# Nanobody mutants against ExeA

The target was the type II secretory pathway predicted ATPase ExeA: MLIGEVAIYDFINATSEMASRFDLIAVPRWQYDETYLMLLDSLEAALPLARSSDLSNQPLARLIYSLSEGLIGEIVAIVTKAAVAATRSGSERITKATLDELRHVPISQRRNSALRESLL

The starting nanobody, numbered sequentially along its chain, was: QVQLQESGGGLVQPGGSLRLSCAASGFTFSDHWMNWVRQAPEKGLEWVSAINGDSSRIYYKDSVKGRFTVSRDNAKNTLYLQMNSLKPEDAAQYYCAKAGRYNPMLLDYRGQGTQVTVSS

Backbone model:
């Protein structure tokens, strides 16, 4: 287990606890606004990456939004997967290429599942 | 040990201006995101604005953007909110809120507040 992977695990646990403790989870779909950008700054500050990614700036903020459709669980998942990739590659920074290489499929574009639709 | 003391509230006519101040002590002010939140009678807390430690990131709720300006003076450990073009819907108890070191969305302390009343 790499040191970066342990720190990412701690980030996931802390982010999940904070999201469930505060009204962040009570907002099932975020709007693309200043509170969304602040959420991205918050998530980035907790990432164990050596370099700044500037998640709240273009093009990253808009790309993360389109992939997540504003859903808090998807936003956290995308950022987490991208951070793992950046750690493993040694780049220590999330870029547009990092996000593109995730091949993340937005939830509305996934194959239908009765369970998935009932949870939305 | 953490203390936040708001001041500068008062009664103002619609279209008027007020400047709120928040004196902070008991923590390293410049290391922390600071927030303004407000609460109207019988309503929940509403986030208004946030500013990071070095003022390089500043965020506003859409309804106050262009009318309110948050700022800080780290030498004086003081947070400010300049409120212009005040509307009746801005009337509330305004609180200065400290975020934790790493997460601007986690507000761990607030002051007793200062009342802003807007009436014709």
């Amino acid at each position: 287990m790499l040191i970066g992977e342990v720190a990412i695990y701690d980030f996931i646990n802390a982010t999940s606890e904070m999201a469930s403790r505060f009204d962040l989870i009570a907002v099932p779909r975020w709007q693309y606004d200043e509170t969304y950008l602040m959420l991205l700054d918050s998530l980035e500050a907790a990432l164990p990456l050596a370099r700044s990614s500037d998640l709240s700036n273009q093009p990253l903020a808009r790309l993360i939004y389109s992939l997540s459709e504003g859903l808090i669980g998807e936003i956290v998942a995308i950022v987490t997967k991208a951070a793992v990739a950046a750690t493993r590659s040694g780049s220590e920074r999330i870029t547009k290429a990092t996000l593109d290489e995730l091949r993340h499929v937005p939830i509305s574009q996934r194959r239908n599942s009765a369970l998935r639709e009932s949870l939305l | 040990q953490v203390q936040l003391q708001e001041s500068g509230g008062g009664l103002v006519q619609p279209g008027g201006s007020l400047r709120l101040s928040c004196a902070a002590s008991g923590f390293t002010f410049s290391d922390h995101w600071m927030n303004w939140v407000r609460q109207a009678p019988e309503k929940g807390l509403e986030w208004v604005s946030a500013i990071n430690g070095d003022s390089s990131r500043i965020y506003y709720k859409d309804s106050v953007k262009g009318r309110f300006t948050v700022s800080r003076d780290n030498a004086k450990n003081t947070l400010y909110l300049q409120m212009n073009s005040l509307k009746p819907e801005d009337a509330a108890q305004y609180y200065c809120a400290k975020a934790g070191r790493y997460n601007p969305m986690l507000l761990d302390y607030r002051g007793q507040g200062t009342q802003v009343t807007v009436s014709s």

All structures and binding outcomes here were computed, not measured.

## Tyrosine in place of Asn103

The binder was altered by tyrosine in place of Asn103, and its predicted grip on the target loosened. In CDR3, asparagine had hydrogen-bonded to target Ser42. The mutant could not be placed reliably, so one can only infer that the ring was too large for that site.

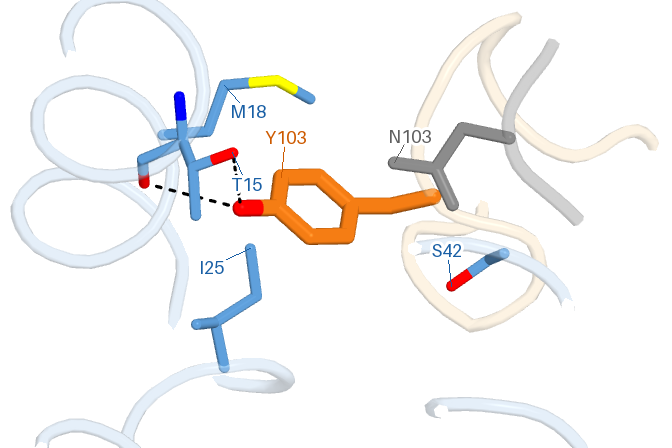
Tyrosine (orange) in place of Asn103 (gray), with target Thr15, Met18, Ile25 and Ser42 in blue. Throughout, dashed lines are the polar contacts of just the one model drawn; the discussion ignores those that don't recur across predictions.

## Glutamine in place of Arg57 and Asn103

Modeling suggested that, with glutamine in place of both Arg57 and Asn103, the binder lost affinity. Arg57, in CDR2, had formed a salt bridge with target Asp54 and a hydrogen bond with target Ser56. No dependable pose emerged, and either the lost charge or the longer amide at 103 could have been responsible.

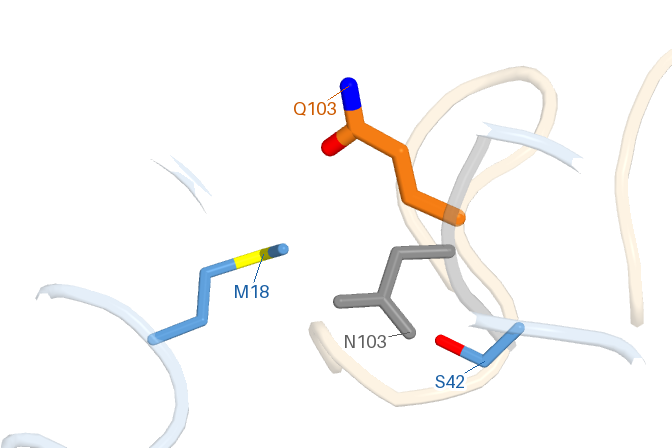
Glutamine in place of Asn103, overlaid on the earlier pose, with target Met18 and Ser42.

## Tyrosine in place of Arg57

In simulations of the complex, the mutant with tyrosine in place of Arg57 was predicted to bind less favorably than the running best, still the starting design. Its placement was uncertain, but a neutral ring could not have preserved the salt bridge to target Asp54.

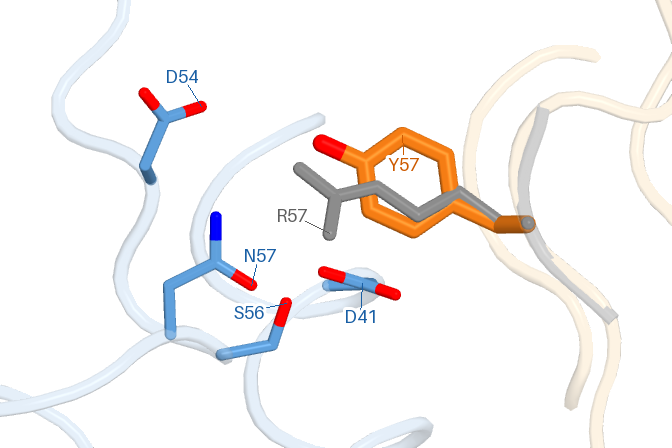
Tyrosine in place of Arg57, overlaid on the earlier pose, with target Asp41, Asp54 and Ser56.

## Lysine in place of Arg57

Lysine in place of Arg57 tightened the binder's predicted grip. In a shifted pose, lysine kept the links to target Asp54 and Ser56 and added a salt bridge to target Asp41. The site apparently favored positive charge, with the shorter lysine better placed to serve both aspartates. This mutant became the running best.

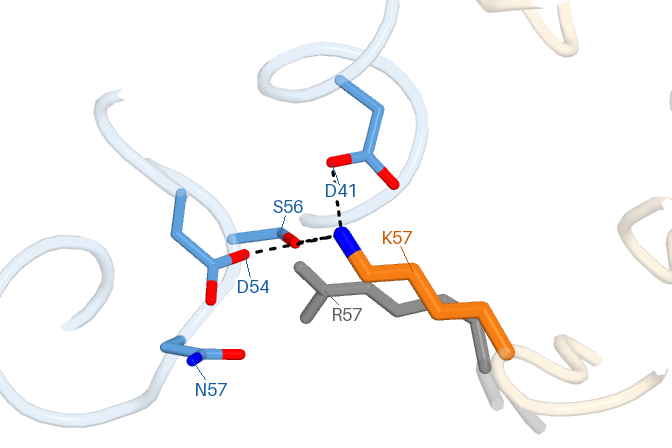
Lysine in place of Arg57, with target Asp41, Asp54 and Ser56.

## Lysine in place of Tyr59, phenylalanine in place of Met105

With lysine in place of Tyr59 and phenylalanine in place of Met105, modeling suggested a large loss of affinity. Tyr59, in CDR2, had lain against target Glu34, Leu37 and Met38 while hydrogen-bonding to Asp41 and Ser56. Met105, in CDR3, had nestled against target Met38, Leu39 and Ser42. The mutant's pose was unresolved, and neither mutation could be blamed alone.

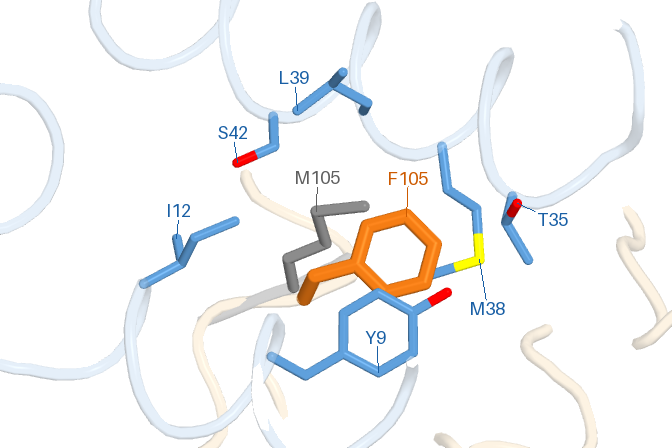
Phenylalanine in place of Met105, overlaid on the earlier pose, with target Met38, Leu39 and Ser42.

## Arginine in place of Tyr102

The mutant with arginine in place of Tyr102 was predicted to bind more favorably than the running best and replaced it. This CDR3 tyrosine had only grazed target Asp41 and Ala45. Arginine rested on target Ala45 and hydrogen-bonded to the backbone of Glu44 and Ala45, plausibly because its long side chain carried donors within reach of carbonyl oxygens. The pose shifted, and binder Leu107 met target Phe22.

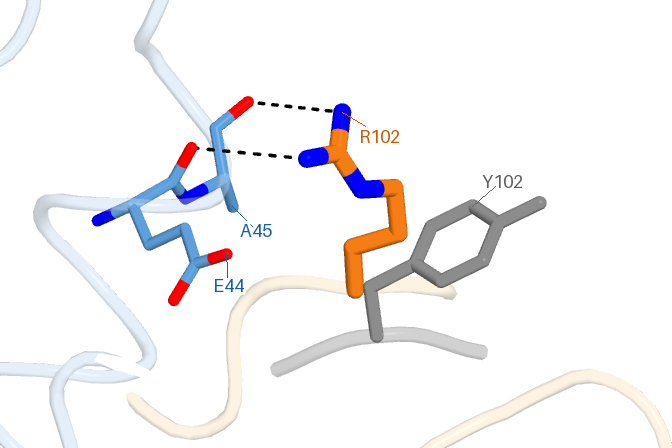
Arginine in place of Tyr102, with target Glu44 and Ala45.

## Histidine in place of Met105

The binder was given histidine in place of Met105, and its computed grip loosened greatly. Histidine still touched target Met38 and Leu39 and made a hydrogen bond to Ser42, but lost methionine's contact with target Leu24. A polar ring was probably a poor substitute for a flexible, nonpolar chain on this hydrophobic patch.

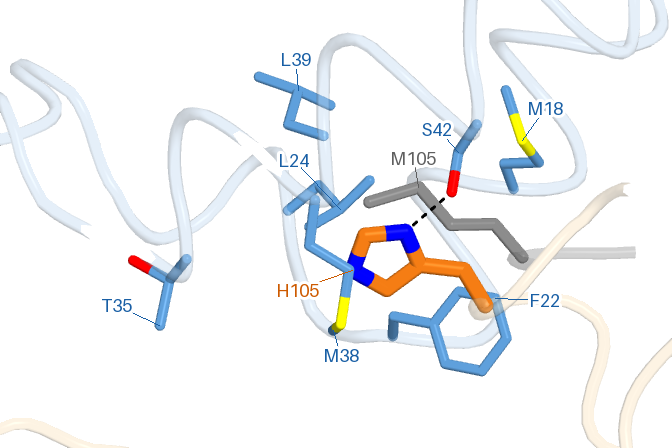
Histidine in place of Met105, with target Leu24, Met38, Leu39 and Ser42.

## Tyrosine in place of Arg102, phenylalanine in place of Met105

Modeling suggested that, with tyrosine in place of Arg102 and phenylalanine in place of Met105, affinity fell sharply. Tyrosine touched target Ala45 without the backbone hydrogen bonds, while phenylalanine traded target Leu24 and Ser42 for Trp30. As the pose moved, binder Ala50 gained a contact, but binder Asn103 and Pro104 lost some packing. Undoing a favorable mutation at 102 probably contributed, leaving phenylalanine's share unknown.

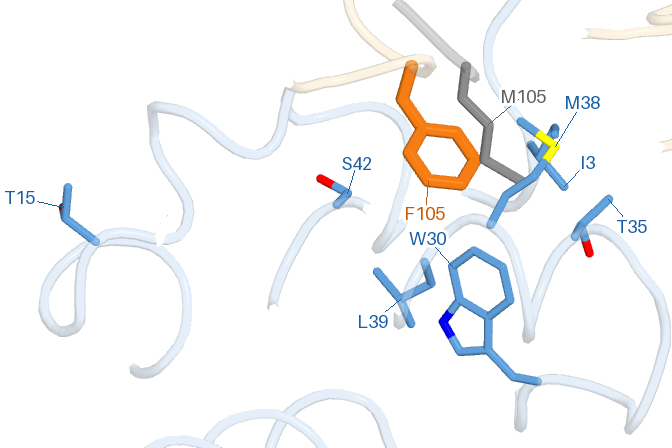
Phenylalanine in place of Met105, with target Trp30, Met38, Leu39 and Ser42.

## Isoleucine in place of Arg102 and Leu107

The mutant with isoleucine in place of both Arg102 and Leu107 was computed to bind less favorably than the running best. Ile107 kept leucine's contact with target Phe22, and Ile102 stayed against target Ala45. Losing arginine's backbone hydrogen bonds was the likelier cause, although the mutations were not separated.

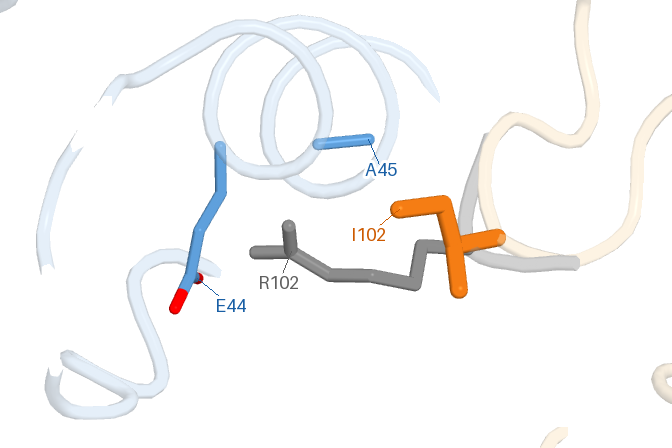
Isoleucine in place of Arg102, with target Glu44 and Ala45.

## Alanine in place of Tyr59

Alanine in place of Tyr59 greatly loosened the predicted grip. Tyrosine had covered target Glu34, Leu37, Met38 and Asp41, hydrogen-bonding to the last. The mutant had no trustworthy pose, but a methyl group could hardly have spanned that stretch of helix.

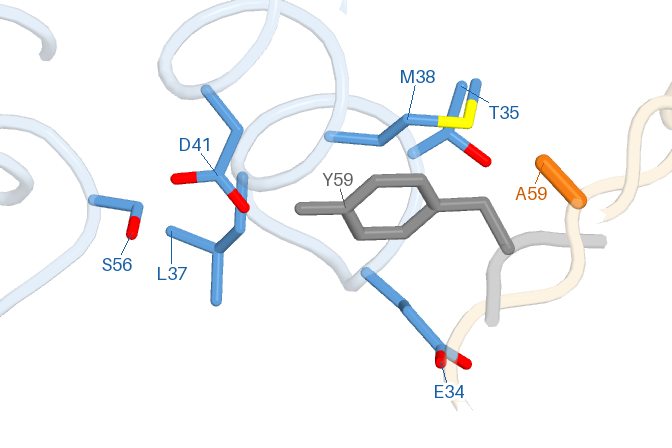
Alanine in place of Tyr59, with target Glu34, Leu37, Met38 and Asp41.

## Tryptophan in place of Pro104

With tryptophan in place of Pro104, the binder lost much of its modeled affinity. Proline had fitted against target Met38, Asp41 and Ser42, whereas the mutant could not be positioned with confidence. Tryptophan may have been too bulky, or CDR3 may have needed proline's rigidity.

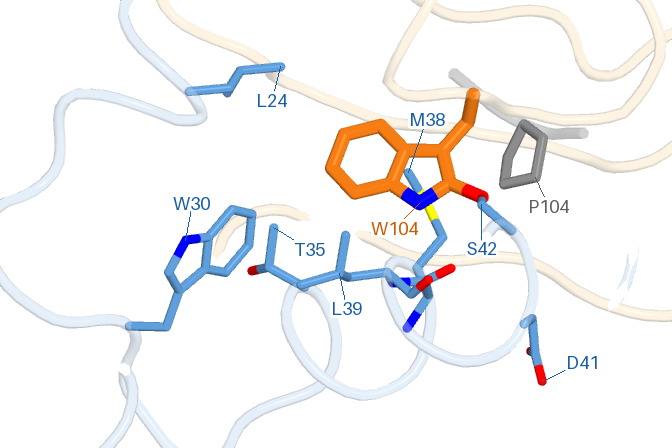
Tryptophan in place of Pro104, with target Met38, Asp41 and Ser42.

## Tryptophan in place of Asn35

In simulations, the mutant with tryptophan in place of Asn35 was predicted to bind less favorably than the running best. This CDR1 asparagine had only brushed target Met38, and tryptophan pressed against it. The pose shifted, and binder Lys57 regained a lapsed salt bridge to target Asp54, but binder Tyr59 and Lys65 lost packing against target Asp41 and Glu34, respectively. Filling one gap seemingly disturbed the fit elsewhere.

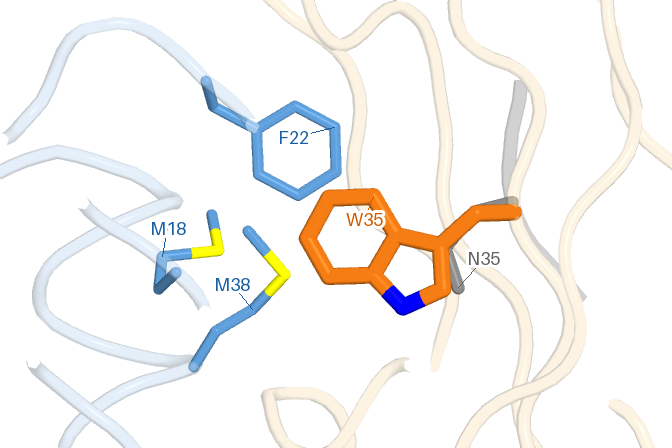
Tryptophan in place of Asn35, with target Met18, Phe22 and Met38.

## Isoleucine in place of Tyr59

The binder was altered by isoleucine in place of Tyr59, and its predicted grip became far looser. It adopted a different pose, with isoleucine against target Asp41 and Ser42. Tyrosine's hydrogen bond and its contacts with target Glu34, Leu37 and Met38 were gone, suggesting that hydrophobicity alone was insufficient here.

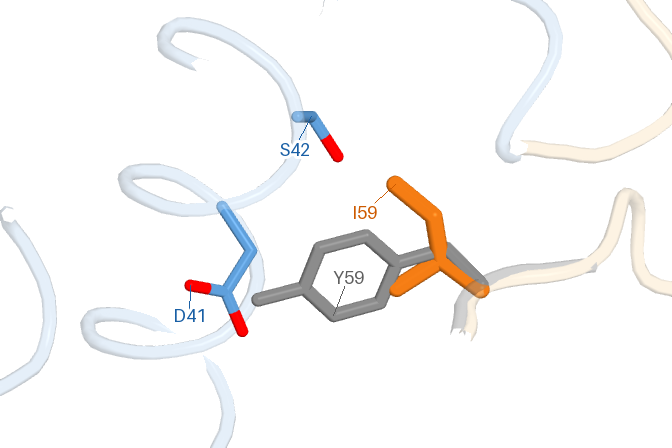
Isoleucine in place of Tyr59, with the old binder overlaid on the new pose beside target Asp41 and Ser42.

## Arginine in place of Ile58

Modeling suggested that, with arginine in place of Ile58, the binder roughly retained its affinity. Both side chains scarcely reached target Glu34, which probably explained the tolerance. In a shifted pose, binder Lys57 bridged to target Asp54 while binder Leu107 left target Phe22. The mutation was not kept.

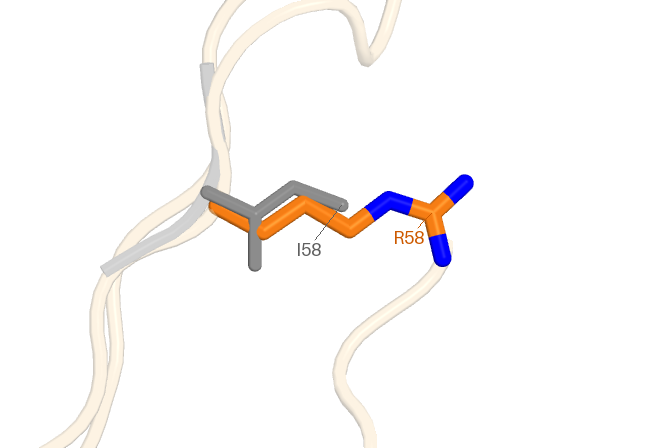
Arginine in place of Ile58, with the old binder overlaid on the new pose and no target residue near enough to draw.

## Lysine in place of Leu106, methionine in place of Leu107

The mutant with lysine in place of Leu106 and methionine in place of Leu107 was computed to bind more favorably and became the running best. Local contacts did not explain this: neither residue at 106 touched the target steadily, and Met107 exchanged leucine's packing against target Phe22 for glancing contacts with Gly4, Glu5 and Met38. The shifted pose may have helped, bringing binder Ala50 against target Met38 and binder Lys57 into a salt bridge with target Asp54. Neither mutation could be credited alone.

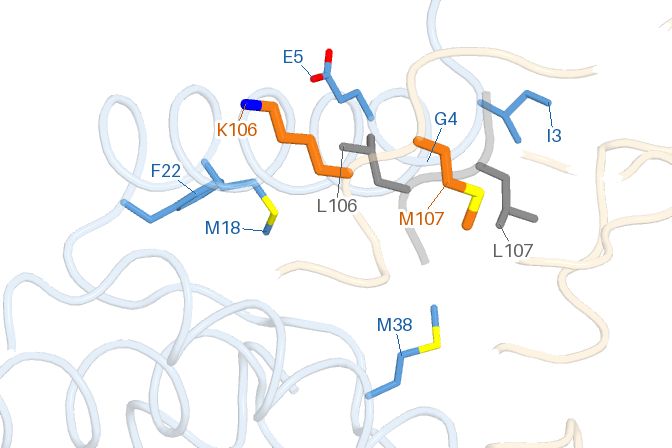
Lysine in place of Leu106 and methionine in place of Leu107, with target Gly4, Glu5, Phe22 and Met38.

## Phenylalanine in place of Tyr59

Phenylalanine in place of Tyr59 loosened the computed grip. The ring still covered target Glu34, Leu37 and Met38, but the hydrogen bonds to target Asp41 and Ser56 vanished, and binder Ala50 slipped off target Met38. The penalty was milder than with alanine or isoleucine, suggesting that both ring and hydroxyl contributed.

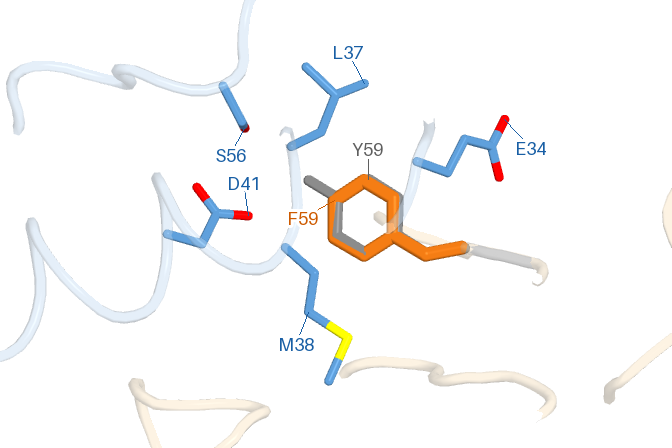
Phenylalanine in place of Tyr59, with the old binder overlaid on the new pose beside target Glu34, Leu37, Met38, Asp41 and Ser56.

## Valine in place of Arg102

Modeling suggested that, with valine in place of Arg102, the binder lost affinity. Valine touched target Ala45, but its side chain could not hydrogen-bond to that residue's backbone. A shift brought binder Val37 and Met107 against target Phe22, apparently without making up the loss.

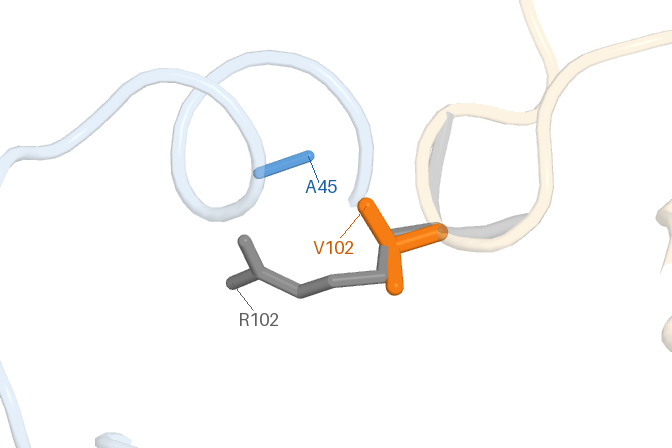
Valine in place of Arg102, with the old binder overlaid on the new pose beside target Ala45.

## The overall best and what the predictions favored

The best design carried Lys57, Arg102, Lys106 and Met107: QVQLQESGGGLVQPGGSLRLSCAASGFTFSDHWMNWVRQAPEKGLEWVSAINGDSSKIYYKDSVKGRFTVSRDNAKNTLYLQMNSLKPEDAAQYYCAKAGRRNPMKMDYRGQGTQVTVSS

It was predicted to bind far better than the starting design, with moderate confidence in its interface.

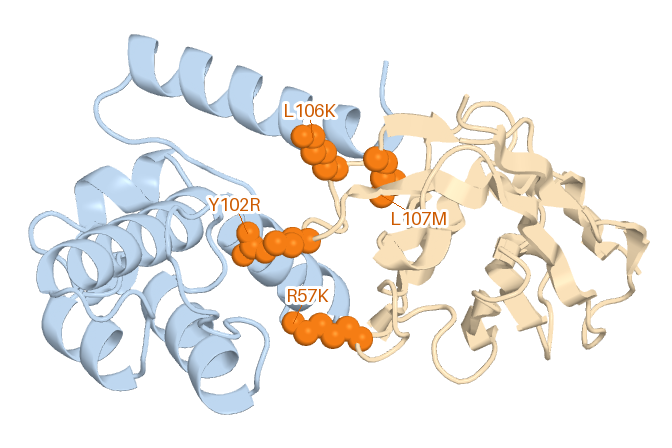
The final complex, with the target pale blue, the binder pale orange and the mutated side chains as orange spheres.

The predictions favored a binder that covered the target helix around Met38 and paired with the polar groups beside it. In CDR2, this meant a positive charge at 57, preferably lysine, for target Asp41 and Asp54, and tyrosine at 59 for both packing and hydrogen bonds. In CDR3, it meant arginine at 102 to reach the backbone of target Ala45, a small amide at 103 for target Ser42, compact proline at 104, and flexible, nonpolar methionine at 105. Lys106 and Met107 were favored as a pair, for unclear reasons.

Binder Trp47 and Ala50 also lay against target Met38, while binder Lys65 and the Tyr60 backbone engaged target Glu34, although none was varied. The predictions argued against removing the charge at 57, trimming Tyr59, putting a hydrophobic residue at 102 or a polar ring at 105, and placing large aromatics at 35, 103 or 104.